# Side-chain preferences of a nanobody against a Haloarculaceae NUDIX hydrolase

The surface covered by the nanobody on its target, a NUDIX hydrolase from Haloarculaceae, comprised a helical face, neighbouring strands and several loops. All structures and changes in binding described here were predicted by computation, and none was observed experimentally.

The target sequence was: MYRSNAAARLRRHVGALLSDLAAEHGELEVVRRRWDADPASYDALAEAFEAFDVVGGATARVRDPEGRLLLVRRADGPWADPGDARRPGEDYRECARRAVREATGIAARLDDLTAVHVHVAEDPFDRPPLPDPALVFEATPQRGGAPTPVPGDGVTAADWFRPDDLPADLLYEDLRPAVPDVR

The starting nanobody was: DVQLVESGGGLVQPGGSLRLSCAASGRTSSINVMGWFRQAPGKEREFIGAIFVADGTTYYALSEKGRFTISRDNSKNTLYLQMNSLRPEDTAVYYCAALSITTWPMPIFLYWGQGTLVTVSS

Each step applied substitutions to the best design so far, the incumbent, and was judged against it. Numbering is sequential along each chain and follows no antibody scheme. Residues belong to the binder unless marked as the target's.

## 1. Pro105 to Leu and Met106 to Glu

Changing Pro105 to Leu and Met106 to Glu, both in CDR3, weakened predicted binding. Neither this variant nor the starting design could be placed reliably on the target, so no contacts explained the difference. The starting design remained the incumbent.

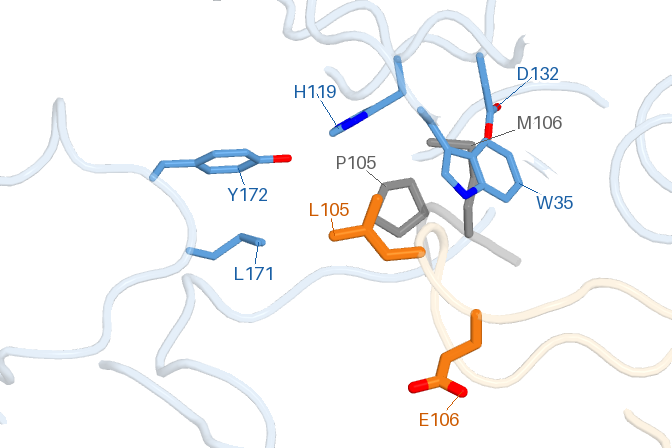
Pro105 to Leu and Met106 to Glu, with old side chains gray, new ones orange and target residues, including Trp35 and His119, blue. These views use one predicted model apiece and draw its polar contacts as dashes; only those that persist from model to model count as bonds in the text.

## 2. Val33 to Ile and Met106 to Phe

Val33 to Ile in CDR1, together with Met106 to Phe, came out ahead in the prediction, and both were kept. The binder now adopted a defined pose, with Ile33 against target Phe52 and Phe106 against target Trp35 and His119. Both nonpolar side chains plausibly suited these aromatic partners, although their contributions could not be separated.

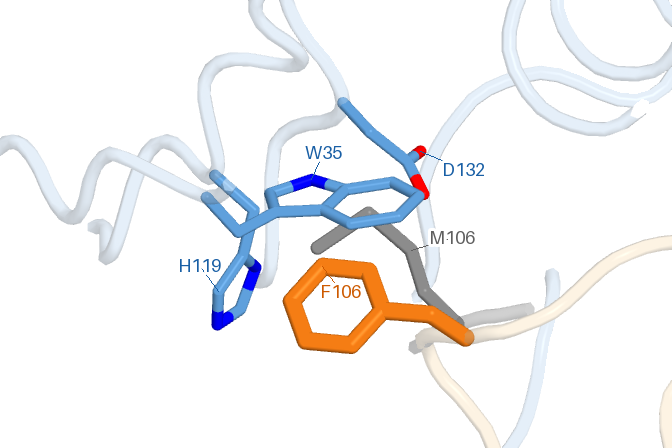
Met106 to Phe beside target Trp35, His119 and Asp132.

## 3. Phe109 to Arg

With Phe109 to Arg in CDR3, the modelled interaction became much stronger, giving a new incumbent. Phenylalanine had made no lasting contact. Arginine formed a salt bridge with target Asp38, lay against target Ala40 and hydrogen-bonded to target Ser41. Its long, positively charged side chain apparently matched an acidic, polar site that the ring could not use.

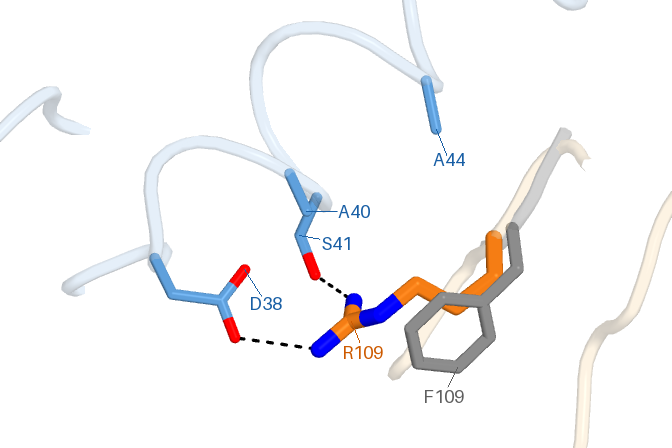
Phe109 to Arg with target Asp38, Ala40 and Ser41.

## 4. Leu110 to Tyr

The CDR3 substitution Leu110 to Tyr made predicted binding far weaker and was discarded. Leucine had rested against target Glu47 and Phe52, whereas the variant had no dependable pose. This step alone could not distinguish an effect of the ring from one of its hydroxyl.

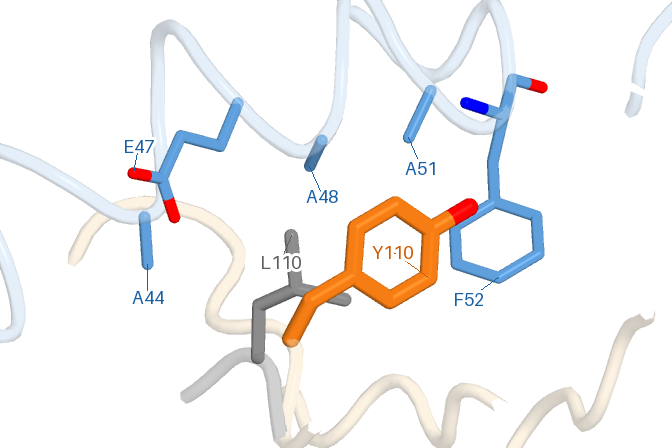
Leu110 to Tyr, overlaid on the earlier design's pose, near target Glu47 and Phe52.

## 5. Ile108 to Trp and Leu110 to Phe

The variant combining Ile108 to Trp and Leu110 to Phe was predicted to bind more tightly and became the incumbent. Ile108 had touched target Ser41, Ala44 and Leu45. Tryptophan reached target Trp35, Leu45, Ala48, Val54 and Asp132, with a hydrogen bond to that aspartate and a backbone hydrogen bond to target Ser41.

Phe110 kept leucine's partners and added target Ala44, Ala48 and Ala51, while framework Trp112 gained a hydrogen bond to target Glu47. Small alanines leave room for rings to lie against a helix, so fuller coverage may have explained the gain, though neither substitution was isolated.

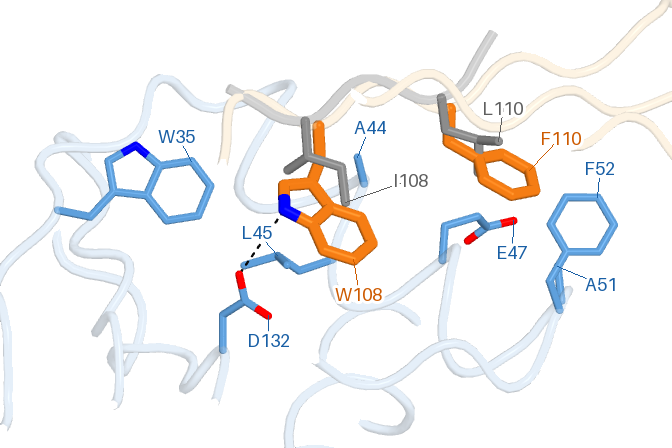
Ile108 to Trp and Leu110 to Phe among target Trp35, Leu45, Phe52 and Asp132.

## 6. Phe110 to Tyr

Phe110 to Tyr came out far behind in the prediction, and phenylalanine stayed. The defined fit along the target helix gave way to an uncertain placement, as in step 4. Since only a hydroxyl had been added, the site probably lacked either room or a hydrogen-bonding partner for it.

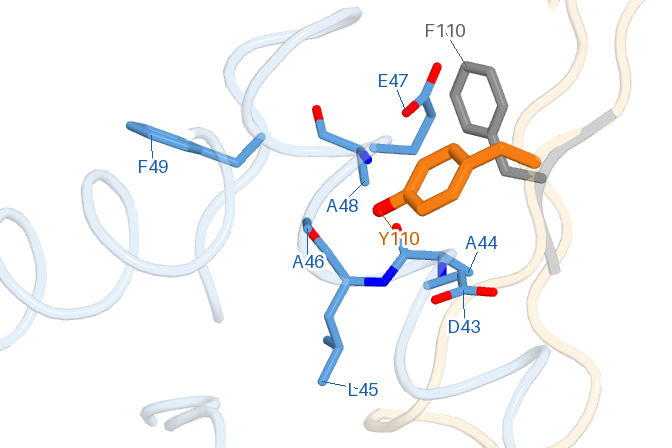
Phe110 to Tyr, superimposed on the earlier design's pose, with target Ala44, Glu47 and Ala48.

## 7. Gly35 to Pro

Changing Gly35 to Pro in CDR1 greatly weakened the modelled interaction, so glycine was retained. It had only grazed target Phe52, and proline found no stable partner. The binder shifted: framework Phe37 and Phe47 both left target Phe52, which instead met the binder's own Phe52 and Tyr59. Proline restricts the backbone and lacks an amide hydrogen, so it may have distorted the binding face indirectly.

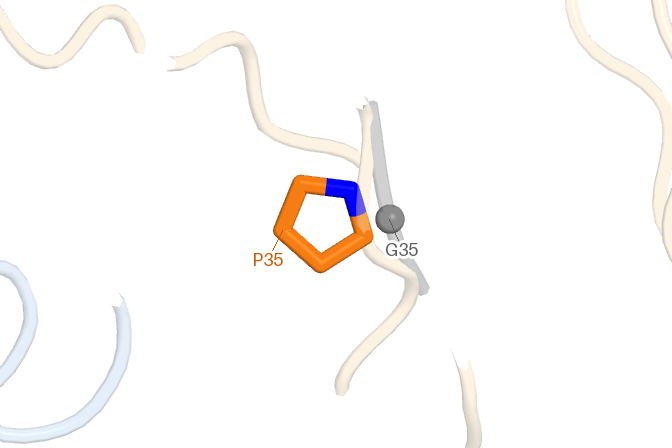
Gly35 to Pro, with the old binder laid onto the new pose and no target residue near enough to draw.

## 8. Pro107 to Asp

Predicted binding was stronger after Pro107 to Asp in CDR3, which was carried forward. Both residues merely brushed target Trp35 and Ser41, and Trp108 lost its hydrogen bond and packing with target Asp132. The contacts therefore did not explain the improvement.

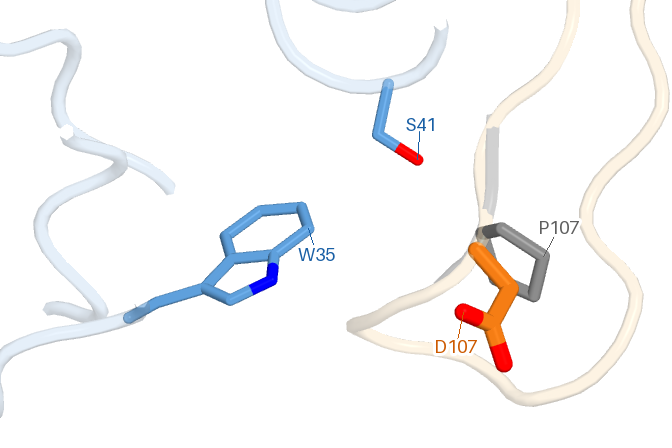
Pro107 to Asp near target Trp35 and Ser41.

## 9. Phe110 to Gln

With Phe110 to Gln, the design was predicted to bind much more weakly and was set aside. Glutamine still met target Ala44 and Glu47 but no longer target Ala48, Ala51 or Phe52. Phe47, Leu99 and Arg109 also lost packing, suggesting that the ring had helped seat its neighbours in a way a flexible polar amide could not.

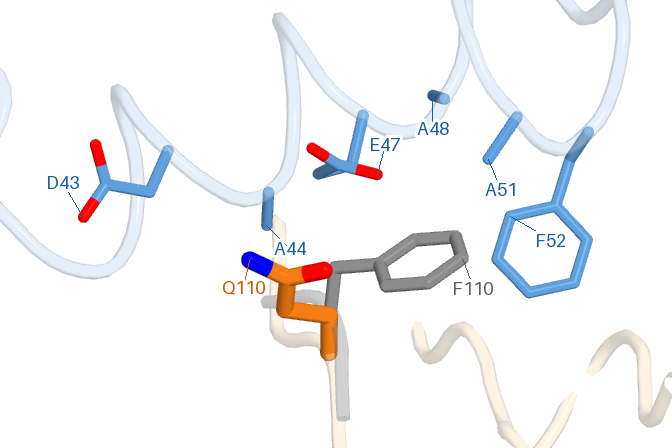
Phe110 to Gln alongside target Ala44, Glu47, Ala48, Ala51 and Phe52.

## 10. Ala97 to Ser and Phe106 to Tyr

Ala97 to Ser and Phe106 to Tyr, both in CDR3, left predicted binding about the same, and the incumbent stood. Residue 97 remained in marginal contact with target Phe52. Tyr106 kept target Trp35 and His119 as partners but lost target Tyr172. Added hydroxyls thus seemed tolerable here, at least in combination.

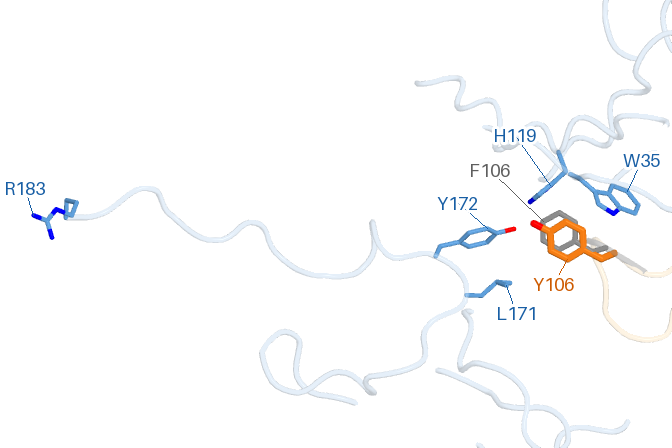
Phe106 to Tyr with target Trp35, His119 and Tyr172.

## 11. Trp104 to Val

The CDR3 substitution Trp104 to Val weakened the modelled interaction and was not kept. Tryptophan had spread across the target's strands at Gly57, Ala58, Thr59, Gly83, Asp84, Ala85 and Ala134. Valine only skimmed target Pro78, Asp81 and Leu171. A surface rich in glycine and alanine probably favored the broad, flat indole, and a new backbone hydrogen bond between Phe106 and target Trp35 did not compensate.

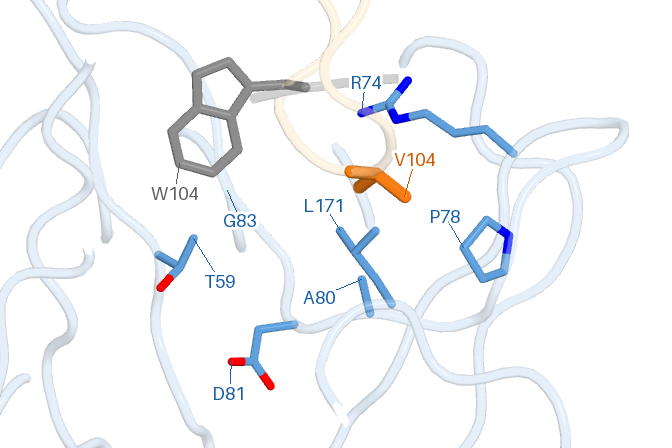
Trp104 to Val amid target Thr59, Pro78, Asp81, Gly83 and Leu171.

## 12. Ala97 to Tyr and Trp108 to Gln

Pairing Ala97 to Tyr with Trp108 to Gln put the variant far behind in the prediction, and neither was adopted. Tyr97 met target Ala44, while Gln108 hydrogen-bonded to target Asp132 but lacked tryptophan's contacts with target Leu45, Ala48 and Val54. The pose moved, drawing Phe37 off target Ala51 and Phe52 and breaking the salt bridge from framework Arg45 to target Glu47. Added bulk at 97, lost nonpolar surface at 108, or both could have been responsible.

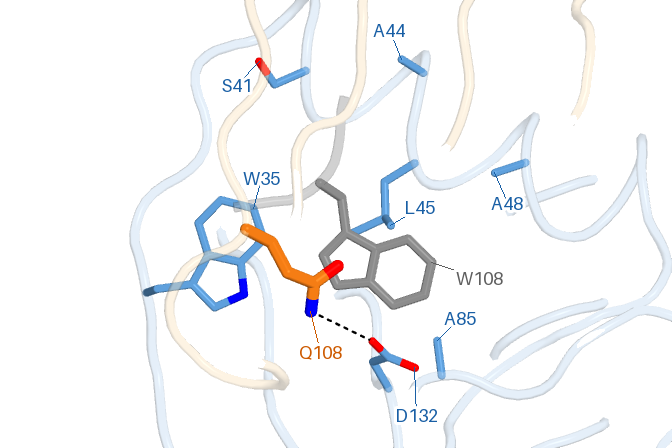
Trp108 to Gln with target Leu45, Ala48 and Asp132.

## 13. Tyr59 to Glu

Tyr59 to Glu in CDR2 came out roughly level in the prediction, leaving the incumbent in place. Tyrosine had hydrogen-bonded to the backbone of target Phe52 and leaned on target Pro88, whereas glutamate scarcely reached target Pro88 and Gly89. Those tyrosine contacts appeared dispensable, although new packing between Trp108 and target Ser41 may have offset their loss.

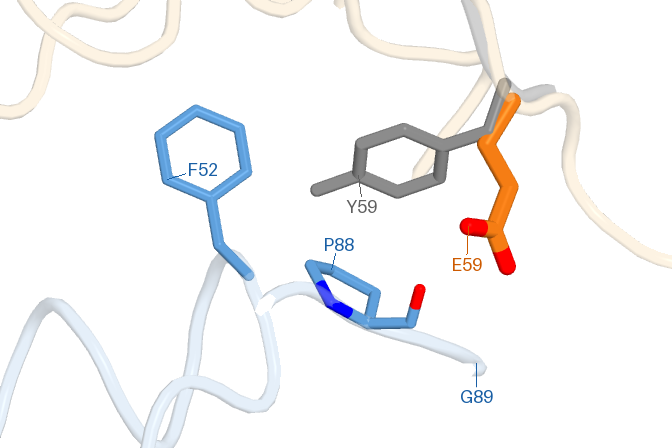
Tyr59 to Glu beside target Phe52, Pro88 and Gly89.

## 14. Trp108 to Tyr

After Trp108 to Tyr, the modelled interaction was essentially as strong as before, and tryptophan was retained. Tyrosine preserved the backbone hydrogen bond to target Ser41 and the packing against target Leu45 and Ala48. It exchanged target Val54 for target Ala44 and hydrogen-bonded to target Asp132. Either aromatic side chain seemed able to cover this site.

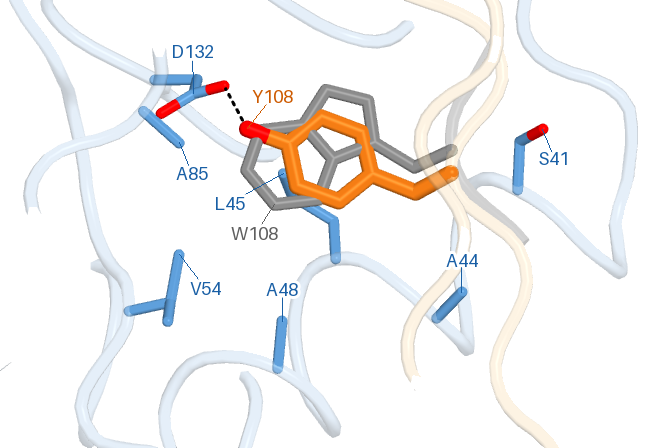
Trp108 to Tyr among target Ser41, Leu45, Ala48 and Asp132.

## 15. Phe52 to Tyr and Phe110 to Gln

Changing the binder's Phe52 to Tyr in CDR2, along with Phe110 to Gln, sharply weakened predicted binding, and both were dropped. Tyr52 lay against target Arg87 and Pro88 just as phenylalanine had. Gln110 again lost target Ala48, Ala51 and Phe52. Step 9 had shown that glutamine alone sufficed for a large decline, so the effect of Tyr52 remained unresolved.

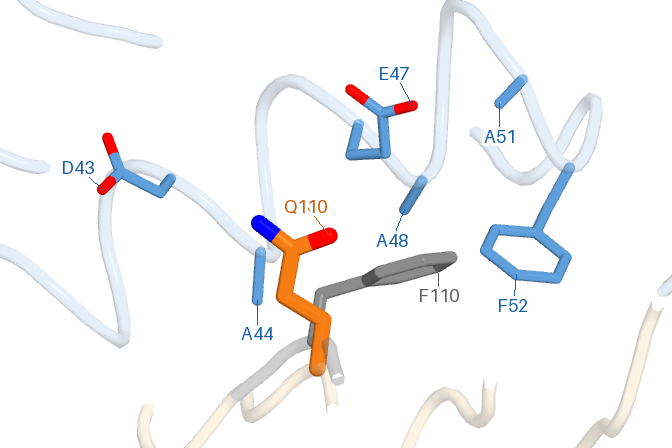
Phe110 to Gln facing target Ala44, Glu47, Ala48 and Phe52.

## 16. Tyr59 to His and Leu99 to Asp

The design carrying Tyr59 to His and Leu99 to Asp was predicted to bind far more weakly and went no further. His59 stayed on target Pro88 without tyrosine's hydrogen bond. In CDR3, Leu99 had contacted target Ala48, Phe52 and Val54, of which aspartate kept only the phenylalanine. The Arg45 salt bridge also disappeared. Given the tolerance at 59 in step 13, placing a charge on a nonpolar patch was the likelier cause, though Asp99 was not tested alone.

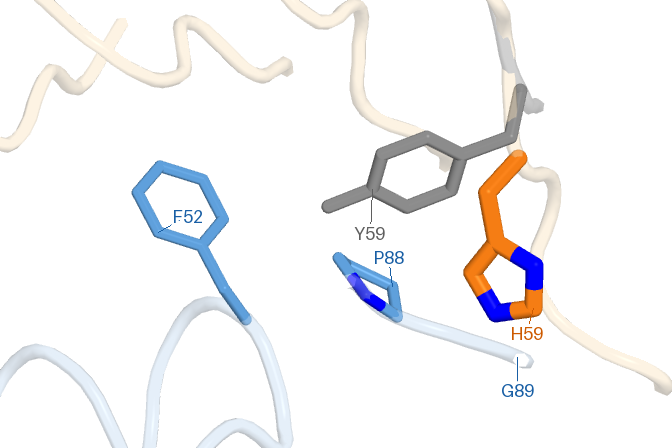
Tyr59 to His near target Phe52, Pro88 and Gly89.

## 17. Phe110 to His

Phe110 to His made the modelled interaction much weaker, and the incumbent was unchanged. Like glutamine, histidine retained only target Ala44 and Glu47. Leu99 and Arg109 lost packing, and Trp112 lost its hydrogen bond. A smaller, more polar ring apparently could not replace phenylalanine.

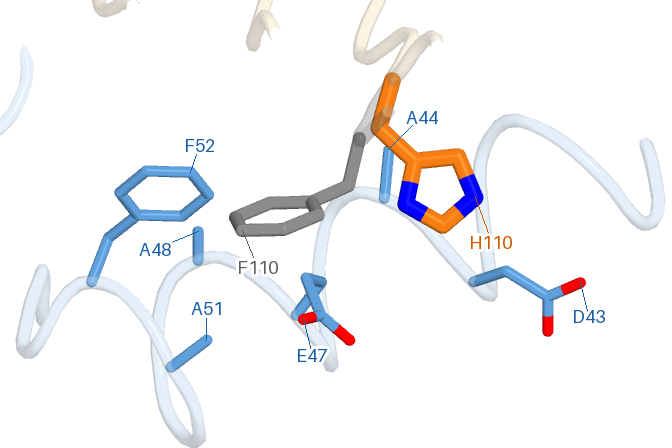
Phe110 to His with target Ala44, Glu47, Ala48, Ala51 and Phe52.

## The resulting design and the target's preferences

The design from step 8 was the best overall, far ahead of the start in the prediction. It carried Val33 to Ile, Met106 to Phe, Pro107 to Asp, Ile108 to Trp, Phe109 to Arg and Leu110 to Phe.

Its sequence was: DVQLVESGGGLVQPGGSLRLSCAASGRTSSINIMGWFRQAPGKEREFIGAIFVADGTTYYALSEKGRFTISRDNSKNTLYLQMNSLRPEDTAVYYCAALSITTWPFDWRFYWGQGTLVTVSS

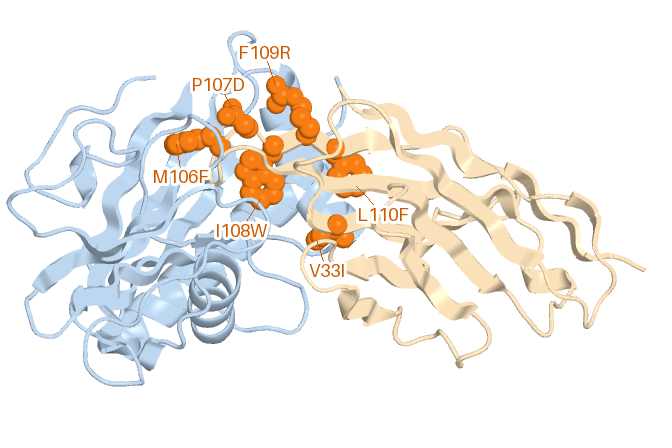
The whole final complex, with the target pale blue, the binder pale orange and side chains differing from the start as orange spheres.

The predictions favored nonpolar coverage of the target's alanine-rich helix and its Phe52, supplied by Phe110 and Leu99 with Ile33, Phe37, Phe47 and Ala50. They also favored aromatic residues elsewhere in CDR3: tryptophan at 104 over the strands, phenylalanine or tyrosine at 106, and tryptophan or tyrosine at 108. Arginine was strongly preferred to phenylalanine at 109, beside target Asp38, while Arg45 and Trp112 engaged target Glu47. Aspartate was preferred to proline at 107 for reasons that remained unclear, and position 59 tolerated glutamate.

The predictions disfavored tyrosine, glutamine or histidine at 110, proline at 35 and valine at 104. Less certainly, because the evidence came from paired substitutions, they also argued against a negative charge at 99 and against combining bulk at 97 with glutamine at 108.